Substitutions in a nanobody against UPF0250 protein CMK43_07950

The target is UPF0250 protein CMK43_07950 from Cellvibrionales: MRETPPLLEFPCSYPIKILGEKNPDLREQIVSVIKKHSSTFDDQLTKIRQSRKGRWQSITIVLHATGEHQIKAIYDDLSHNPLVRMVL

The starting nanobody, numbered sequentially along its chain: EVQLAESGGGLVEPGGSLRLSCAASGRISSYPILGWGRQAPGKQRELVATINIFEVANYVDSVKGRFTISRDNAKNTVYLQMNSLKPEDTAVYYCNAQRWGSNLDLGSSWGQGTQVTVSS

Here is the predicted structure of the unmutated complex.
Amino acid sequence: MRETPPLLEFPCSYPIKILGEKNPDLREQIVSVIKKHSSTFDDQLTKIRQSRKGRWQSITIVLHATGEHQIKAIYDDLSHNPLVRMVL
Amino acid sequence: EVQLAESGGGLVEPGGSLRLSCAASGRISSYPILGWGRQAPGKQRELVATINIFEVANYVDSVKGRFTISRDNAKNTVYLQMNSLKPEDTAVYYCNAQRWGSNLDLGSSWGQGTQVTVSS
């Protein structure tokens, strides 16, 4: 049986990785965006990795996703943040 | 396990266009994040465009409005349409596929690269 990518079944746990500048404000700004779109966000699962010698960090959050529109709205908000380089 | 092979690079004049293609030996549908990175001489490789399973594209500022990423799961191929090319776009371009591991680690697979040179 050839497997196609499954459609996401909502609600589900959906990780989002944000690549951004090494700036102490970045996490707070990301959390603010997530909380605007999610009443059930659990920041305890948030993971931060910083480069040893670079100017970047990655922040991974786990969204309790309720639909495609929610995810797309979060991506759009994050992509307008000047500290954010890429949203994955 | 996925193997990625880029094509479509070349020499082009400023203002010109190129379309890069990335053929995969595994199923790109298993990779929630597909992308293109580039590495200019003496610089670190940087992601410039990504596309997720909802076909939401994300670009670095330096290529916004000029580059378009797309995916064709039926052909198992990722594309990068590059318009209005500038000398600073000169780099080796790499296809990228990423998927989540069990510990919130995002694992990456990269291709071998295709050279893009923008010069008059």

All structures and binding effects here are computed, and none has been measured.

Q: Consider N52L+F54N. Is it predicted to raise, lower or preserve binding?

A: It lowers predicted binding sharply, leaving no reliable pose. In CDR2, binder N52 only grazes target Y14 and Y75, while F54 rests against target L8, Y14, E68, I71 and K72. A small polar asparagine probably covers that patch poorly, though either substitution could be responsible.

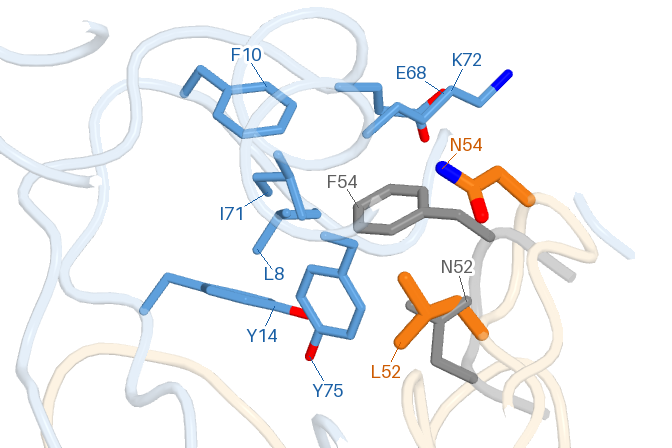
N52L+F54N near target L8, Y14, I71 and Y75, with old side chains gray, new ones orange and target residues blue. Here and below, any dashes link polar atoms that lie close in one sampled model; the discussion ignores those that don't recur across predictions.

Q: Does I28T+V56P cost any binding?

A: Yes, much predicted binding is lost, and the mutant finds no convincing placement. Binder I28 has no steady partner, but V56 lies against target K72 and Y75. Proline may distort CDR2 there, although its effect is not isolated.

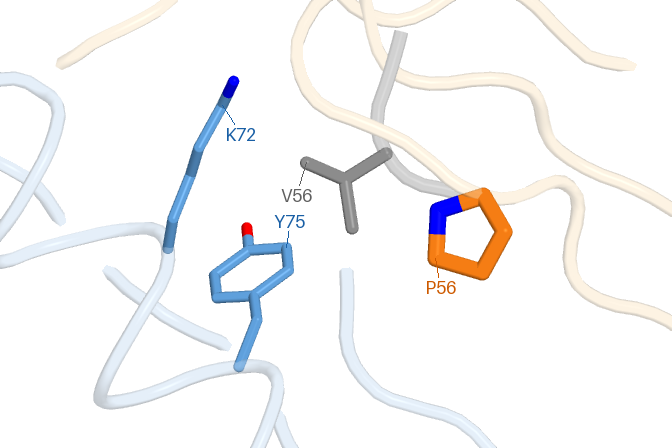
V56P beside target K72 and Y75.

Q: Might T50L+L104N make this a weaker binder?

A: Yes, far weaker in prediction, with no dependable pose. Binder T50 meets target M86 and L88, and L104 in CDR3 covers target T60 and V62. Crowding at the first site or lost nonpolar surface at the second could explain it.

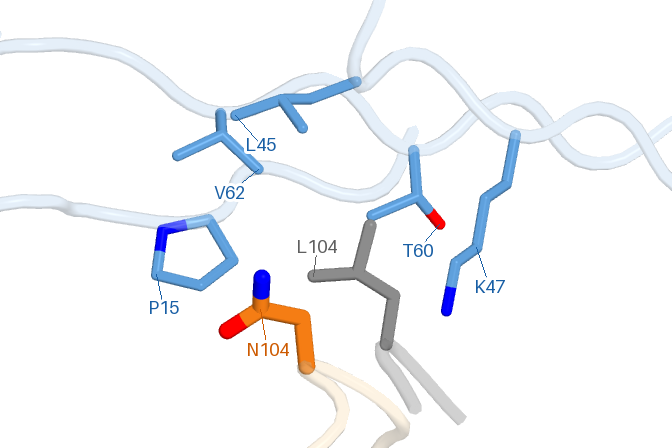
L104N near target K47, T60 and V62.

Q: Does S29G+I33L+N58L do anything to binding?

A: Yes, it greatly weakens modelled binding and leaves the pose uncertain. Binder S29 brushes target P5, I33 contacts target L88, and N58 hydrogen-bonds to the backbone of target V87. A leucine side chain cannot make that bond, but the three effects cannot be separated.

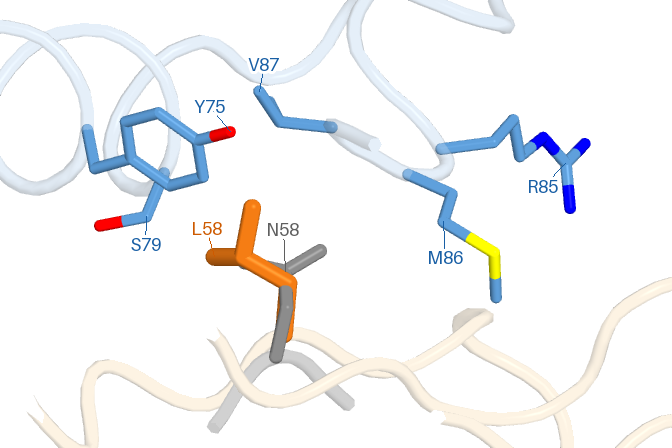
N58L near target M86 and V87.

Q: Consider N58Q. Does predicted binding rise, fall or hold?

A: It rises, and this mutant becomes the incumbent, the design on which further substitutions are made. Glutamine keeps the packing and backbone hydrogen bond with target V87 while giving up contact with M86. The longer amide may reach this strand more comfortably, but no new contact explains the gain.

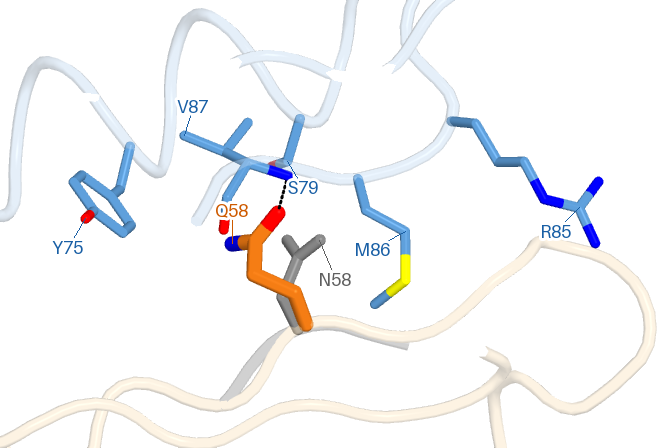
N58Q near target Y75, M86 and V87.

Q: Does I33L+F54N+D105W cost anything?

A: Yes, predicted binding drops steeply, and no trustworthy pose remains. Besides altering the contact with target L88, the mutant removes the ring against target L8, Y14 and I71 and the acid that forms salt bridges with target K47 and R49. Any of these could matter.

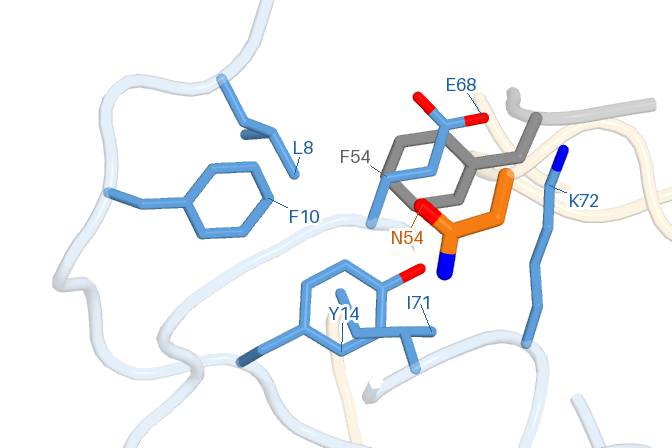
F54N laid onto the earlier pose, near target L8, Y14 and I71.

Q: Would I33L alone make the binder weaker?

A: Yes, it is predicted to be far weaker, with no reliable pose. Binder I33 in CDR1 sits against target L88. Leucine is the same size but branches farther from the backbone, so shape seems to matter here. This substitution could account for the losses in both earlier mutants containing it.

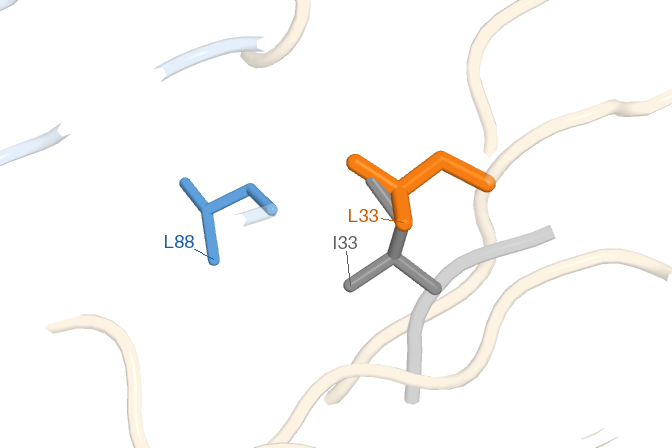
I33L beside target L88.

Q: Does E55D+Q98L affect binding at all?

A: Yes, it strengthens predicted binding, and both substitutions join the incumbent. Neither acid at binder position 55 has a steady partner, and L98 loses the faint contact Q98 makes with target L88. The contacts do not explain the improvement.

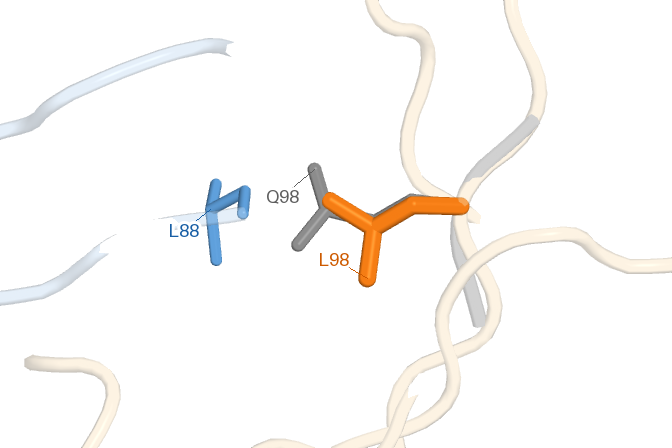
Q98L near target L88.

Q: Consider Q58T. Is it expected to raise, lower or preserve binding?

A: It lowers expected binding greatly. In the incumbent, Q58 lies against target Y75, M86 and V87. Threonine keeps only V87, including the backbone hydrogen bond, and binder L104 loses target K47 and T60. The bond alone appears insufficient, and the short, branched side chain may lack the necessary reach.

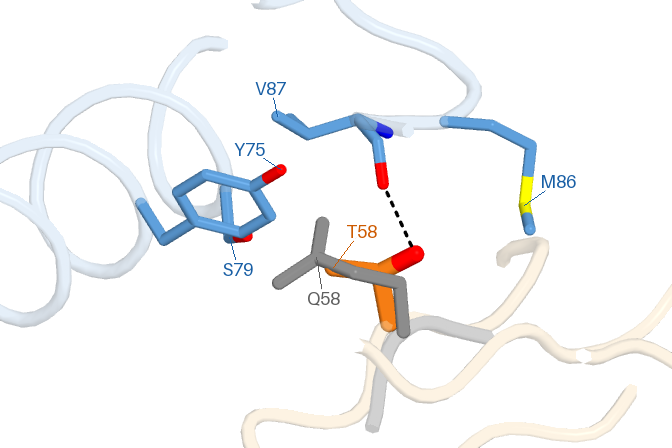
Q58T near target Y75, M86 and V87.

Q: Does F54L+V56I+L98M cost any binding?

A: No, it gains predicted binding and becomes the incumbent. Binder L54 keeps target L8, E68 and I71 but gives up F10 and Y14. I56 still meets target K72 and Y75, and M98 grazes target L88. Elsewhere, binder N52 gains a hydrogen bond to target Y14 and I53 reaches target L7, while Q58 loses its bond to target V87. The smaller leucine may let CDR2 settle differently, but no single substitution can take the credit.

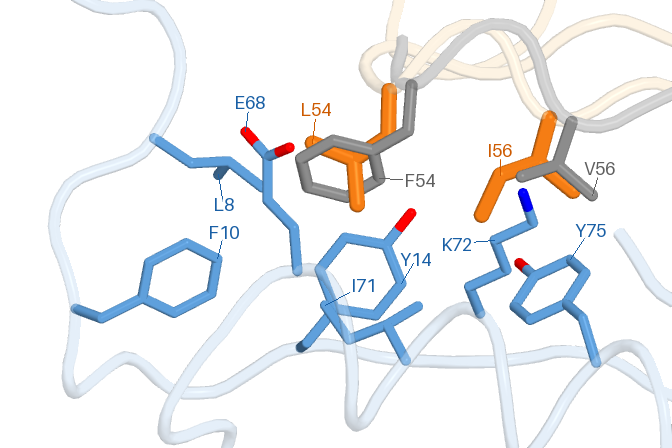
F54L+V56I near target L8, Y14, I71, K72 and Y75.

Q: Might T50D make this a weaker binder?

A: Yes, much weaker in the model. Threonine presses against target L88, whereas aspartate only skims M86 and L88. Binder L47 and L106 also lose target L88, and the N52 bond to target Y14 disappears. A charge is probably costly beside these nonpolar side chains.

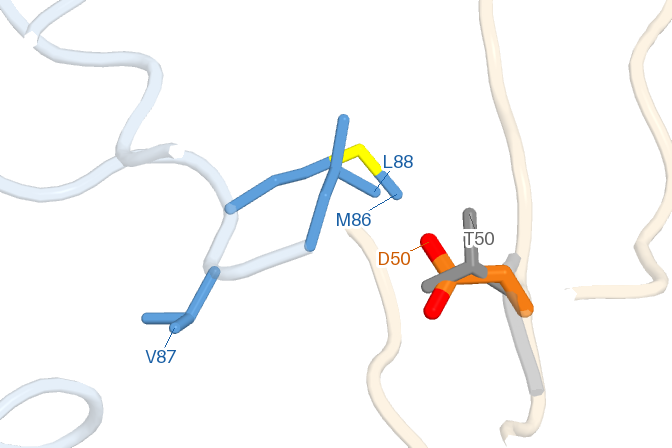
T50D near target M86, V87 and L88.

Q: Does N52D do anything to binding?

A: Yes, it severely weakens predicted binding, and no convincing pose emerges. Binder N52 hydrogen-bonds to target Y14. Aspartate has nearly the same shape, so its charge or its inability to donate a hydrogen bond is the likely cause.

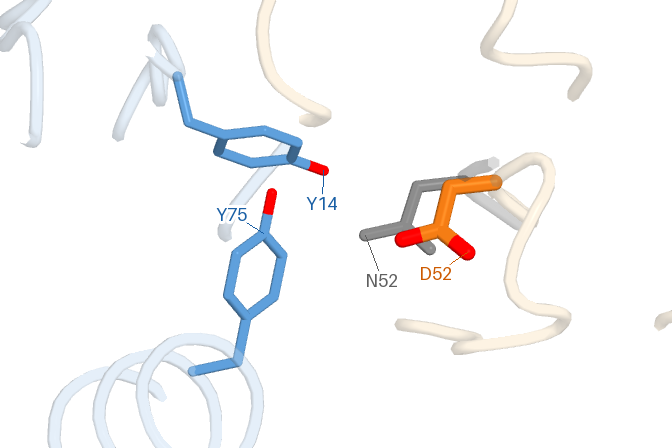
N52D laid onto the earlier pose, near target Y14 and Y75.

Q: Consider L104E. Does modelled binding rise, fall or hold?

A: It roughly holds, and the incumbent keeps L104. Leucine contacts target K47, T60 and V62, while glutamate keeps V62 and forms a salt bridge with K47. Binder E46 gains a salt bridge with target R55, the N103 backbone bond moves from target K47 to R49, and I53 loses target L8. The gains and losses appear to cancel.

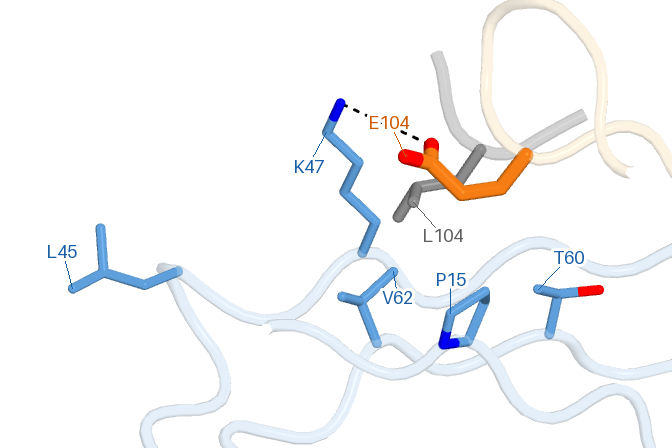
L104E near target K47, T60 and V62.

Q: Does T50Y+I53S+L54E come at a cost?

A: Yes, a large one in predicted binding, with no dependable pose. Binder T50 contacts target L88, I53 covers target L7 and L8, and L54 meets target L8, E68 and I71. Tyrosine may crowd its site, serine offers little nonpolar surface, and glutamate may repel E68. Their separate effects are unknown.

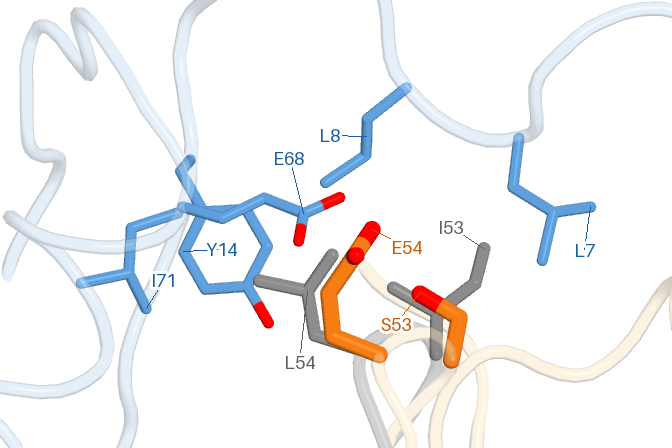
I53S+L54E laid onto the earlier pose, near target L7, L8, E68 and I71.

Q: Would L54E+L104F+D105E weaken the binder?

A: Yes, it is computed to be far weaker, and its placement is unresolved. Glutamate at binder position 54 is again a suspect. However, the larger ring near target T60 and V62, or the longer acid facing target R49, could also contribute.

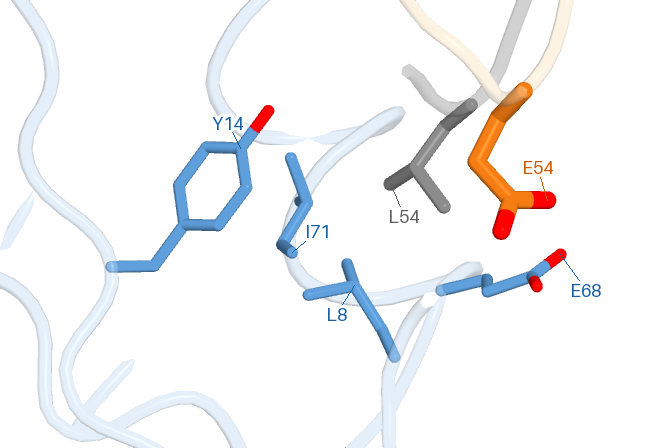
L54E laid onto the earlier pose, near target L8, E68 and I71.

Q: Does I33L+N103K+L106E change binding at all?

A: Yes, it weakens predicted binding greatly. Binder L33 still touches target L88, but K103 loses the backbone bond to target K47, and E106 loses leucine's contacts with target K17 and L88. Binder W100 also leaves target K17 and T60. A loosened CDR3 may add to the harm I33L does alone.

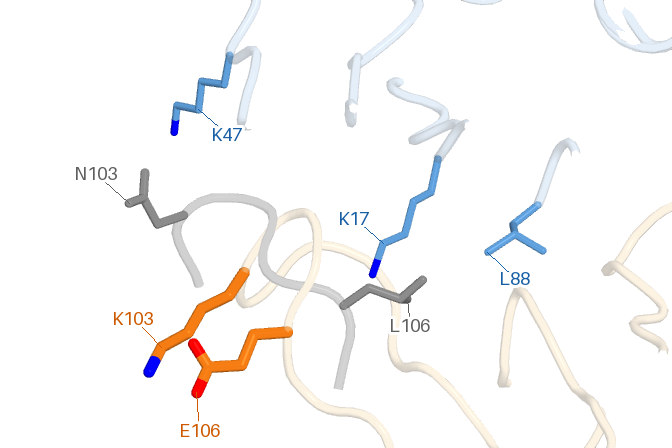
N103K+L106E near target K17, K47 and L88.

Q: Consider L104Y+D105S+L106K. Does it raise, lower or preserve predicted binding?

A: It lowers it, and the pose shifts. Binder Y104 meets target L19 instead of K47, T60 and V62. S105 loses the salt bridge with target R49, and K106 has no steady partner. Binder W100 trades target K17 and T60 for Y14, and I53 loses target L7. A more positive loop probably suits this basic surface poorly, though tyrosine's bulk may also matter.

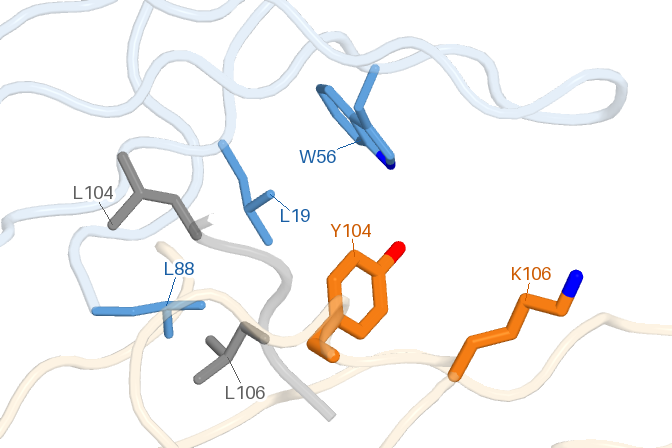
L104Y+L106K near target L19, W56 and L88, with the old binder laid onto the new pose.

The best design carries F54L+E55D+V56I+N58Q+Q98M and is predicted to bind far better than the start, with a confidently modelled interface: EVQLAESGGGLVEPGGSLRLSCAASGRISSYPILGWGRQAPGKQRELVATINILDIAQYVDSVKGRFTISRDNAKNTVYLQMNSLKPEDTAVYYCNAMRWGSNLDLGSSWGQGTQVTVSS

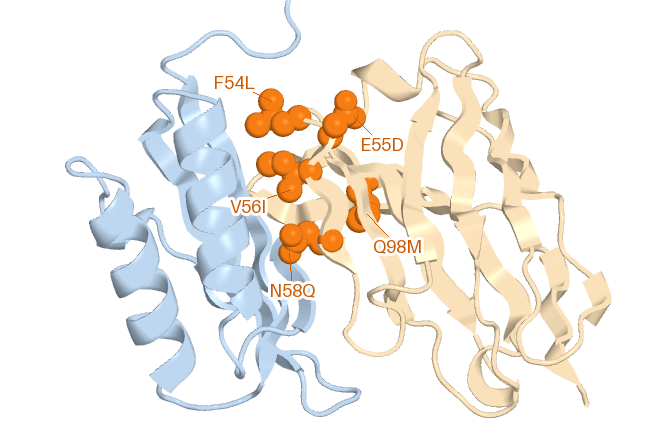
The final complex, with the target pale blue, the binder pale orange and side chains that differ from the start as orange spheres.

The predictions favor nonpolar side chains at binder positions 53, 54 and 56, covering target L7, L8 and the helix from E68 to Y75. Beside them, they favor neutral amides: N52 for target Y14, and Q58 for target Y75 and V87. Target L88 is surrounded by binder I33, L47, T50 and L106, where precise shape and lack of charge appear important. In CDR3, the favored design rests W100 against target P15, K17 and T60 and pairs D105 with target R49, while position 104 accepts leucine or glutamate beside target K47.

The clearest substitutions to avoid, each predicted to be very harmful alone, are I33L, T50D, N52D and Q58T. Polar residues at 54, proline at 56 and charges at 106 also look unfavorable, but that evidence comes only from combined substitutions.